# Nanobody substitutions against a STAS/SEC14 domain-containing protein

The target is a STAS/SEC14 domain-containing protein from an Anaerolineae bacterium.

Target sequence: MAIQSDWLVPNTVILTRYSGAPTEEEILNNSDETIALIDSSDAPFVHVIVDSAEVTKSPPLSVTVKTAKASPRHQRAGWILTVGGQNALVQFATSIARQLLQVRTQNFDTIDDAIAYLKTVDETIDWSQIRTELIRS

Starting nanobody, numbered sequentially along the chain: EVQLQESGGGLVQAGGSLRLSCAASGSSLSDYNAGWYRQAPGKQREVVAVIFTDGSAQYVDSVKGRFTISRDNAKNTVYLQMNSLKPEDTAVYYCNVQRAGNPNYYEWGKGTLVTVSS

Folding the sequences together gives this model.
Amino acid sequence: MAIQSDWLVPNTVILTRYSGAPTEEEILNNSDETIALIDSSDAPFVHVIVDSAEVTKSPPLSVTVKTAKASPRHQRAGWILTVGGQNALVQFATSIARQLLQVRTQNFDTIDDAIAYLKTVDETIDWSQIRTELIRS
Amino acid sequence: EVQLQESGGGLVQAGGSLRLSCAASGSSLSDYNAGWYRQAPGKQREVVAVIFTDGSAQYVDSVKGRFTISRDNAKNTVYLQMNSLKPEDTAVYYCNVQRAGNPNYYEWGKGTLVTVSS
Repeated sequence: MAIQSDWLVPNTVILTRYSGAPTEEEILNNSDETIALIDSSDAPFVHVIVDSAEVTKSPPLSVTVKTAKASPRHQRAGWILTVGGQNALVQFATSIARQLLQVRTQNFDTIDDAIAYLKTVDETIDWSQIRTELIRS
Repeated sequence: EVQLQESGGGLVQAGGSLRLSCAASGSSLSDYNAGWYRQAPGKQREVVAVIFTDGSAQYVDSVKGRFTISRDNAKNTVYLQMNSLKPEDTAVYYCNVQRAGNPNYYEWGKGTLVTVSS
């Protein structure tokens, strides 16, 4: 699978890792999986860290726009924090989502920086439950 | 700080062509990814085409084959060549730049109106 999602912190923080050459179908399936994960949580907000460092071929712009429009949104979705500053299309898409779609999103160099940001914006996250084995690559 | 000014908009018949220019001042565009966006009346602004610092370009499906984005870093300018124009292309066209590696730094142009009459 080019895209894998799992709880980095149970109930509150999802880690999604992109790798290889994600397809339109894989992106849409992951959006549905993310909704299902948020549904399984009773937290007031569920945040997502998206790590694209292992992407070797980004989806075309047309696919990126199409999947953003087709993706379901969840009322309890919180921040979407992207990691992997070398993928220009991901940086461009994140900036567009923030500027035009008013999604709470920001880009970071590392997962540790994204975690530090989450600690400043949501003090309810129980970081003692972090699954650090998911960060190792 | 970069400042952007679009030009080249106007009224054109369907099937015609226009070339938009986005001139930058205050900073070099060589470190920026650039794009053209458009906003039709009553609709949200949408991306049309993007060009990256390495010169590669991507387009939304509705303009592929008709529009070409290009950049000239020596002139600090980004272009949009629009061919085979349709009434659906009528919109205000905006230039946007985002600093490569740090998309938190971006700037919008003022917009230039393109009207395509049938």

No laboratory measurements were used here; the structures and the effects on binding are all computational predictions.

## Step 1: Y106R

The first substitution replaced a tyrosine in the binder's CDR3 with arginine. The binder carrying Y106R was predicted to underperform the working design, here the starting nanobody, in binding the target. Y106 had rested against the target's Q99. With R106, the modelled pose was too uncertain for contacts to be read. One plausible reason is charge: the target's R98 lies next to Q99, and a second positive group there would be repelled. Y106 was kept.

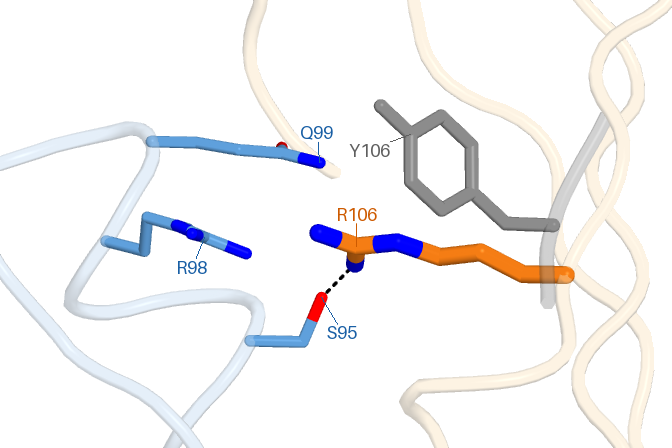
Close-up of Y106R with target residues S95, R98 and Q99; the old side chain is gray, the new one orange and the target's residues blue. In every panel, a dashed line is a polar contact in that particular model; some don't hold up in repeat predictions, and the text doesn't count them.

## Step 2: Y106K

The same CDR3 tyrosine was replaced with lysine. Y106K was predicted to hurt binding to the target. Once more the tyrosine's contact with the target's Q99 gave way to a pose too uncertain to interpret. Lysine shares arginine's positive charge but not the shape of its head group, so the result is consistent with repulsion from the target's R98, though it does not prove it. The working design was unchanged.

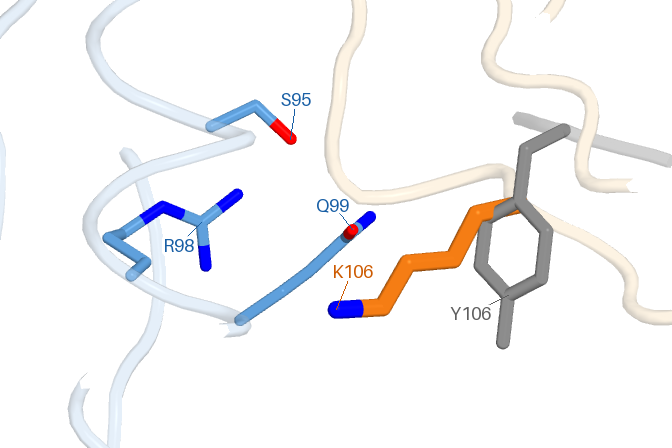
Close-up of Y106K with target residues S95, R98 and Q99.

## Step 3: Y106Q

Here the tyrosine became glutamine, which is polar but uncharged. With Y106Q present, the binder's hold on the target was predicted to stay about the same. Q106 gave up the contact with the target's Q99 and only grazed R98. Elsewhere, the binder's N33 gained a hydrogen bond to Q91 and N104 met N107, while Y37 lost I96 and R45 lost L100. These gains and losses may have offset one another. The substitution was not carried forward.

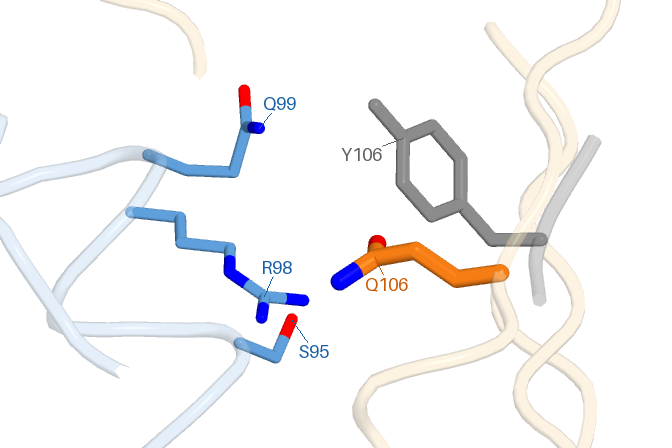
Close-up of Y106Q with target residues S95, R98 and Q99.

## Step 4: A34E

A34E put a glutamate in place of a small CDR1 alanine. The binder carrying it was predicted to match the working design in binding the target. A34 had made only a slight contact with the target's F92, and E34 did the same. P103 of the binder gained a backbone hydrogen bond to S95, and Q98 also moved against S95. With position 34 at the margin of the interface, a small effect is unsurprising. A34 was retained.

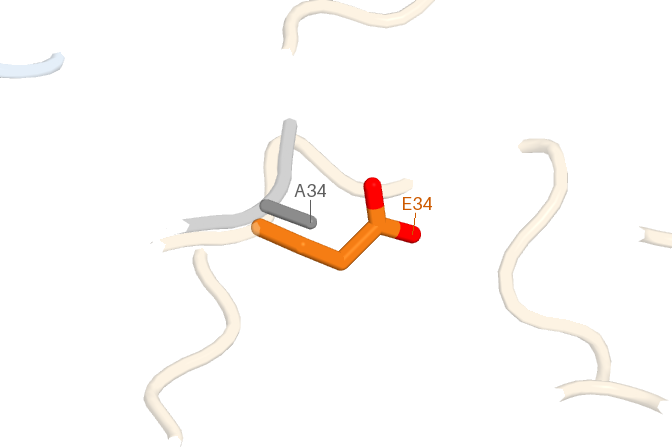
Close-up of A34E, with no target residue close enough to be drawn.

## Step 5: V50F, F52A, P103V and Y106W

Four substitutions were made together: V50F and F52A in CDR2, and P103V and Y106W in CDR3. As a set, they were predicted to hurt binding to the target. In the working design, V50 lay against L61 and F92, F52 against A88 and L89, P103 against Q91 and N107, and Y106 against Q99. None of the replacements had a pose reliable enough to show what became of these contacts. F52A removed a large aromatic side chain, but the loss cannot be assigned to any one member of the set. All four were dropped.

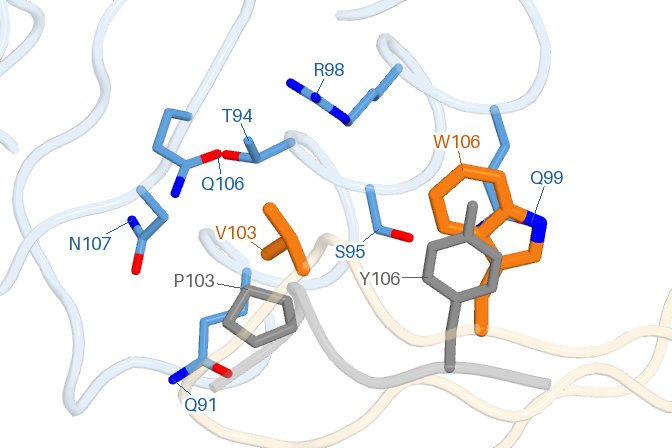
Close-up of P103V and Y106W with target residues Q91, T94, S95, R98, Q99, Q106 and N107.

## Step 6: P103R

P103R exchanged a compact CDR3 proline for a long, charged arginine. With it present, the binder's hold on the target was predicted to loosen. P103 had touched the target's Q91 and N107, and its backbone had hydrogen-bonded to R98. The arginine variant gave no dependable pose. Its size and positive charge, close to the target's own R98, probably suited this spot poorly. The proline stayed.

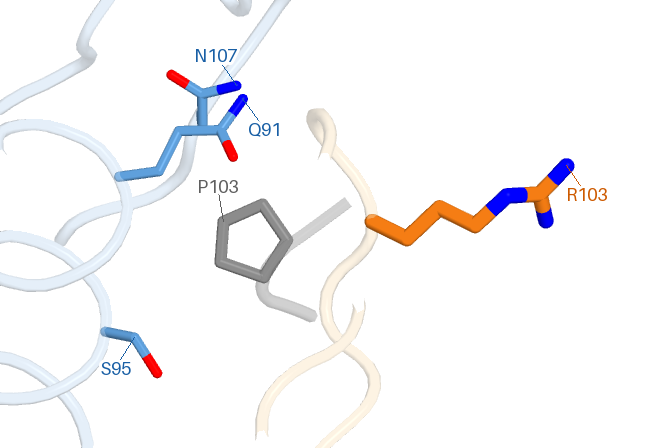
Close-up of P103R, laid onto the earlier design's pose, with target residues Q91, S95 and N107.

## Step 7: F52P, Q58E, Q98F and G101T

This step combined F52P and Q58E in CDR2 with Q98F and G101T in CDR3. The binder carrying all four was predicted to outperform the working design by a wide margin. P52 kept contact with A88 and exchanged L89 for F92. E58 preserved the side-chain hydrogen bond to the backbone of L61 and also reached L89. F98 lost Q98's hydrogen bond to S95 but lay against Q91, F92 and S95. T101 had no steady contact, and the backbone hydrogen bond to Q91 passed from position 101 to A100. An aromatic ring beside F92 may have helped, but the substitutions were not separated. All four entered the working design.

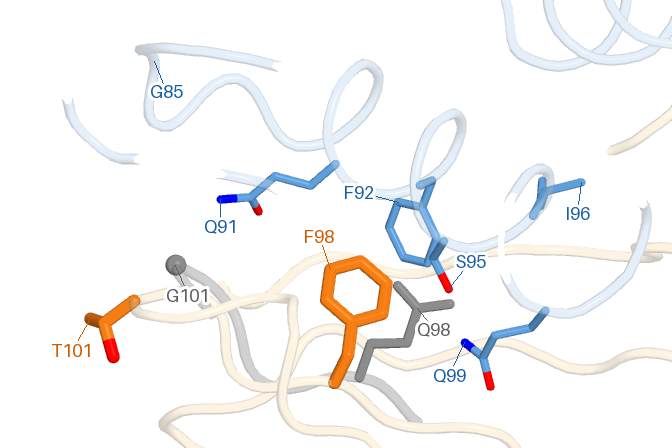
Close-up of Q98F and G101T with target residues G85, Q91, F92, S95, I96 and Q99.

## Step 8: A34V

Position 34 in CDR1 was revisited, this time with valine. A34V was predicted to help binding to the target, and by a large amount. The contacts do not explain the size of this effect: V34, like A34 before it, only grazed the target's F92, and no other contact changed. Valine is larger and more water-avoiding than alanine, so it may have acted partly by filling space within the binder, but that is conjecture. A34V joined the working design.

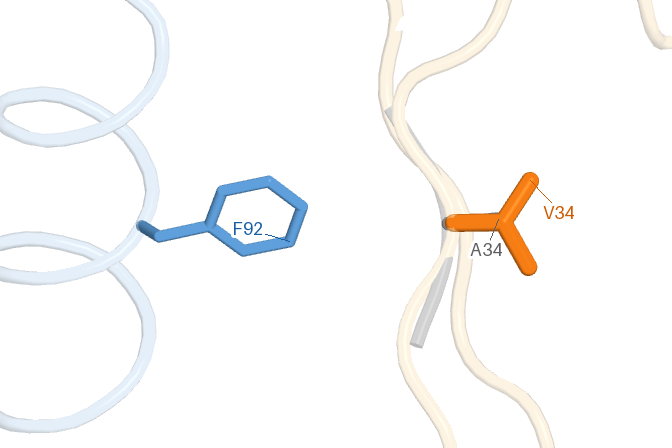
Close-up of A34V with target residue F92.

## Step 9: I51V, P52L, T101S and Y106D

The next set comprised I51V and P52L in CDR2, and T101S and Y106D in CDR3. With these four present, the binder's hold on the target was predicted to loosen greatly. L52 kept the contacts with A88 and F92, while V51 and S101 lost the slight contacts of their predecessors. D106 formed a salt bridge with the target's R98 and a hydrogen bond to Q99, yet N104 lost its hydrogen bond to R98. Opposite charges at position 106 therefore did not rescue the set, and which substitution did the damage is unresolved. None was carried forward.

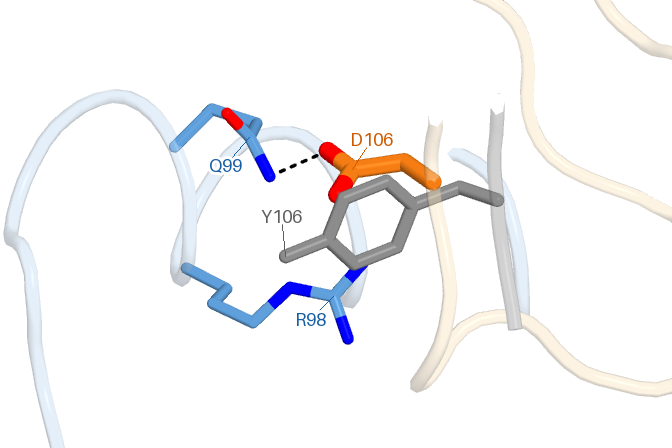
Close-up of Y106D with target residues R98 and Q99.

## Step 10: N33A

N33A trimmed a CDR1 asparagine to alanine. The binder carrying it was predicted to underperform the working design by a wide margin. N33 had rested against the target's F92, whereas A33 made no steady contact with the target at all. The simplest inference is that alanine was too small to cover the ring and had no polar group to offer nearby residues. N33 was kept.

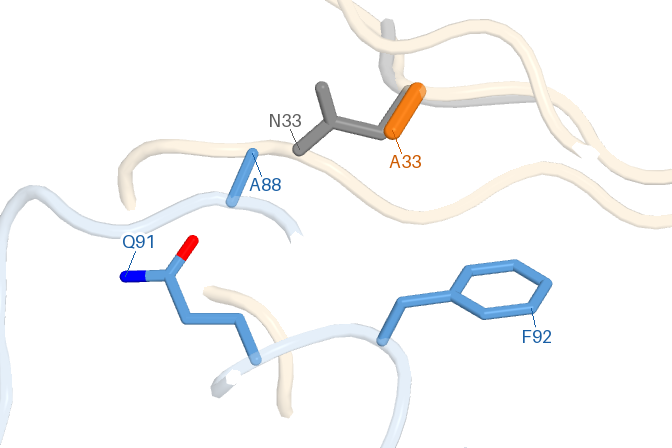
Close-up of N33A with target residues A88, Q91 and F92.

## Step 11: F98Q, A100S, T101N and Y106E

Four CDR3 substitutions were made at once: F98Q, A100S, T101N and Y106E. Together, they were predicted to hurt binding to the target badly. F98 had lain firmly against Q91 and F92, but Q98 touched them only weakly. S100 kept the backbone hydrogen bond to Q91, and N101 had no steady contact. E106 gained a salt bridge with the target's R98 and a hydrogen bond to S95, while N104 lost its bond to R98. Losing the aromatic surface at 98 may have contributed, but the set does not isolate it. The working design was unchanged.

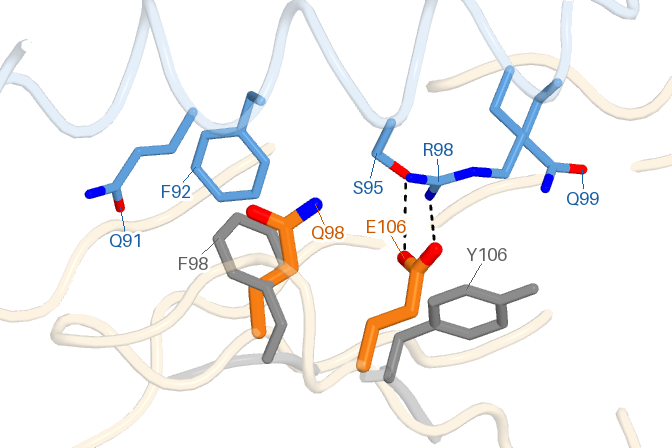
Close-up of F98Q and Y106E with target residues Q91, F92, S95, R98 and Q99.

## Step 12: I51L, Y59V, A100L and Y106I

This set placed aliphatic side chains at four positions: I51L and Y59V in CDR2, and A100L and Y106I in CDR3. With all four present, the binder's hold on the target was predicted to loosen greatly. I51 had grazed F92, Y59 had grazed L61 and S62, A100 had made a backbone hydrogen bond to Q91, and Y106 had touched R98 and Q99. No reliable pose showed what replaced these contacts. Leucine's added bulk at 100 could have crowded the interface, but the effect belongs to the set. All four were discarded.

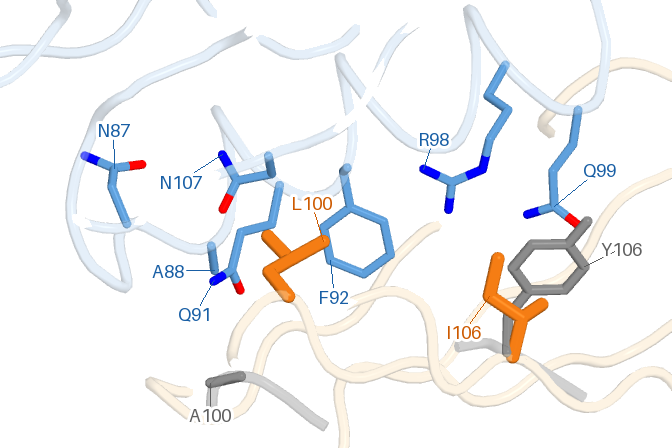
Close-up of A100L and Y106I, laid onto the earlier design's pose, with target residues N87, A88, Q91, F92, R98, Q99 and N107.

## Step 13: E58V

E58V replaced a CDR2 glutamate with valine. The binder carrying it was predicted to underperform the working design by a wide margin. The E58 side chain had hydrogen-bonded to the backbone of the target's L61 while lying against L61 and L89. The valine variant had no trustworthy pose, but a hydrocarbon side chain cannot make that hydrogen bond, which offers a likely reason for the loss. E58 remained.

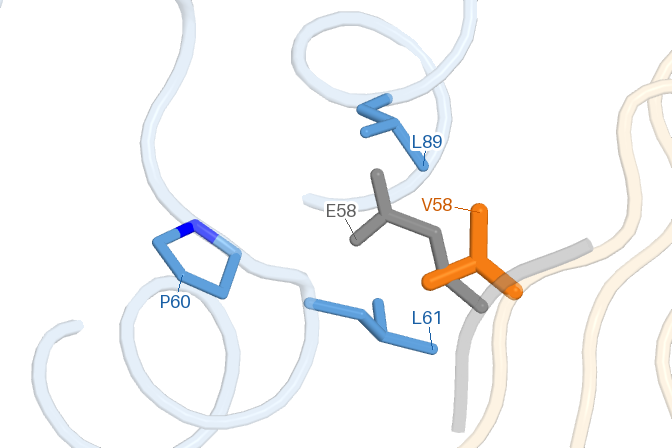
Close-up of E58V with target residues P60, L61 and L89.

## Step 14: Y106A

Y106A cut the CDR3 tyrosine back to alanine. It was predicted to hurt binding to the target severely. Y106 had touched both R98 and Q99 in the working design; A106 made only faint contact with S95 and Q99, and N104 lost its hydrogen bond to R98. Alanine is small and nonpolar, so it probably offered too little to this polar patch. The tyrosine was retained.

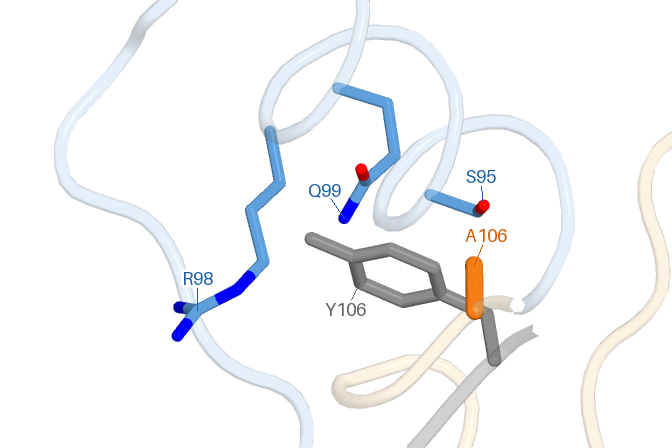
Close-up of Y106A with target residues S95, R98 and Q99.

## Step 15: N104D

N104D changed a CDR3 asparagine to aspartate, similar in size but negatively charged. With it present, the binder's hold on the target was predicted to loosen greatly. N104 had hydrogen-bonded to R98 and to the backbone of N107 while resting against Q106. D104 formed a salt bridge with R98 but lost the other two partners, and P103 lost Q91 and N107. One charge pair apparently did not make up for that wider network. N104 was kept.

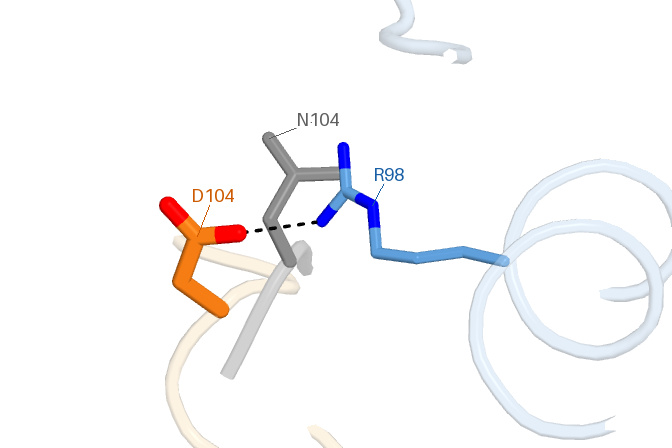
Close-up of N104D, with the old binder laid onto the new pose, and target residue R98.

## Step 16: Y106T

At position 106, threonine replaced tyrosine. The binder carrying Y106T was predicted to outperform the working design in binding the target, a plain gain rather than a very large one. T106 gave up the contact with R98 but stayed against Q99 and added a hydrogen bond to it. The binder's V60 also came to rest on L61. A short side chain that is still polar seems to have suited Q99. Y106T entered the working design.

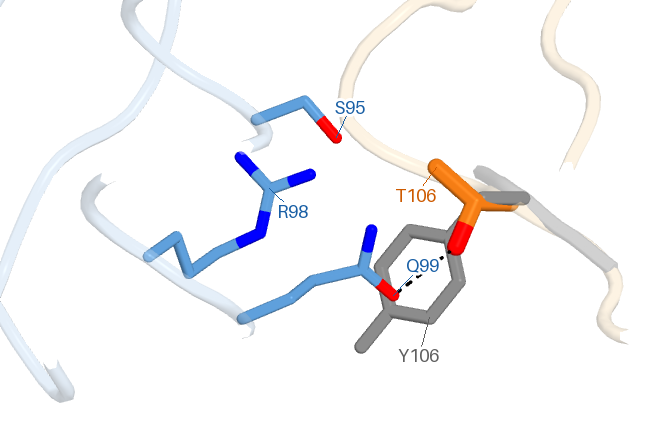
Close-up of Y106T with target residues S95, R98 and Q99.

## Step 17: I51M

I51M exchanged a branched CDR2 isoleucine for the longer, more flexible methionine. It was predicted to hurt binding to the target. The direct contact hardly differed, since both side chains only grazed F92. The one recorded loss was elsewhere, where the binder's A100 no longer rested on Q86. The contacts do not show how position 51 would have caused that. I51 stayed.

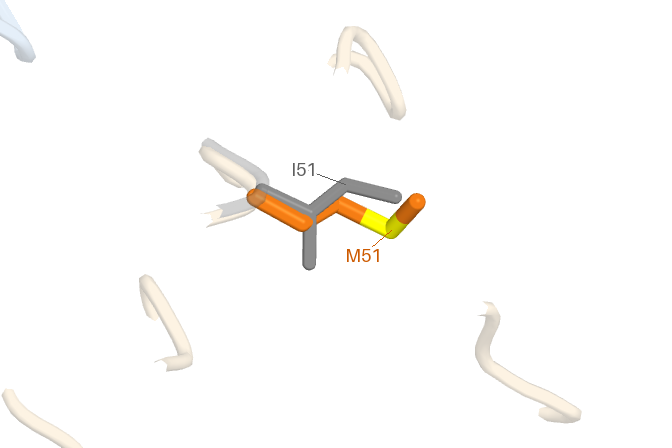
Close-up of I51M, with no target residue close enough to be drawn.

## Step 18: F98L

F98L replaced the CDR3 phenylalanine with leucine, which is also water-avoiding but not aromatic. With it present, the binder's hold on the target was predicted to loosen. L98 still met Q91 and F92, and even added S95. N33 gained a hydrogen bond to Q91 and N104 one to Q106, while A100 lost Q86. Since contact was largely preserved, the flat aromatic ring itself may matter beside F92. F98 was kept.

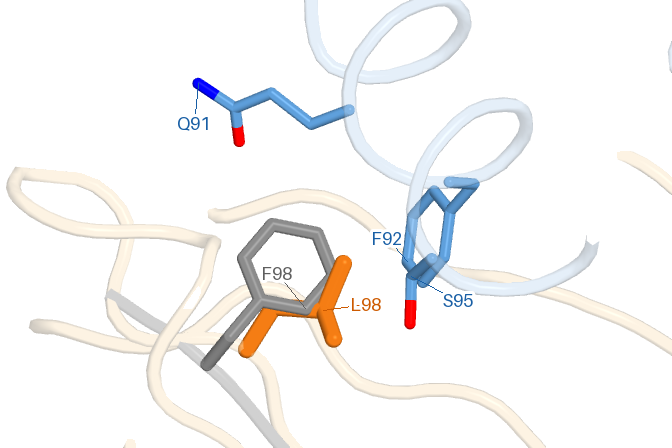
Close-up of F98L with target residues Q91, F92 and S95.

## The overall best design

The best design was the one reached with Y106T. It differs from the starting nanobody by A34V, F52P, Q58E, Q98F, G101T and Y106T, and it was predicted to bind far better than the start.

Final sequence: EVQLQESGGGLVQAGGSLRLSCAASGSSLSDYNVGWYRQAPGKQREVVAVIPTDGSAEYVDSVKGRFTISRDNAKNTVYLQMNSLKPEDTAVYYCNVFRATNPNYTEWGKGTLVTVSS

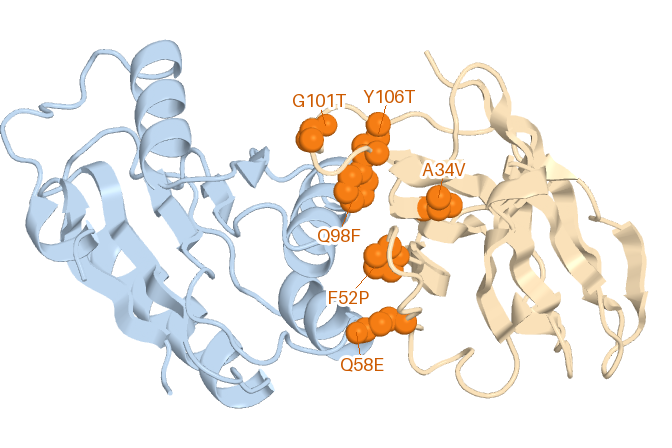
The whole final complex, with the target pale blue, the binder pale orange and the side chains that differ from the start shown as orange spheres.

## What this target wants from a binder

The predictions favor covering the target's water-avoiding surface around L61, A88 and F92 while satisfying the polar groups beside it. At position 98 they favor phenylalanine: leucine alone was worse, and glutamine was worse as part of a set. N33 should stay, since alanine lost its contact with F92. Proline at 52 belongs to the best design, but it was never tested alone.

At position 58, the predictions favor a side chain that can hydrogen-bond to the backbone of L61. Glutamate does so, and valine was much worse. Whether glutamate improves on the original glutamine remains open, because the two were compared only within a set.

Around R98 and Q99, a small polar side chain did best at 106. Threonine improved on tyrosine, alanine was much worse, and arginine and lysine were unfavorable in the starting design. Aspartate and glutamate reached R98 but appeared only in losing sets, so a salt bridge there is no assurance of tighter predicted binding. N104D taught a similar lesson: asparagine's several partners were worth more than one charge pair. P103 is best left alone, and arginine there is best avoided.

Not every useful position touches the target strongly. Valine at 34 brought a large predicted gain with almost no change in contact, while methionine at 51 brought a loss that its own contacts did not explain. Residues at the edge of the interface therefore deserve testing one at a time.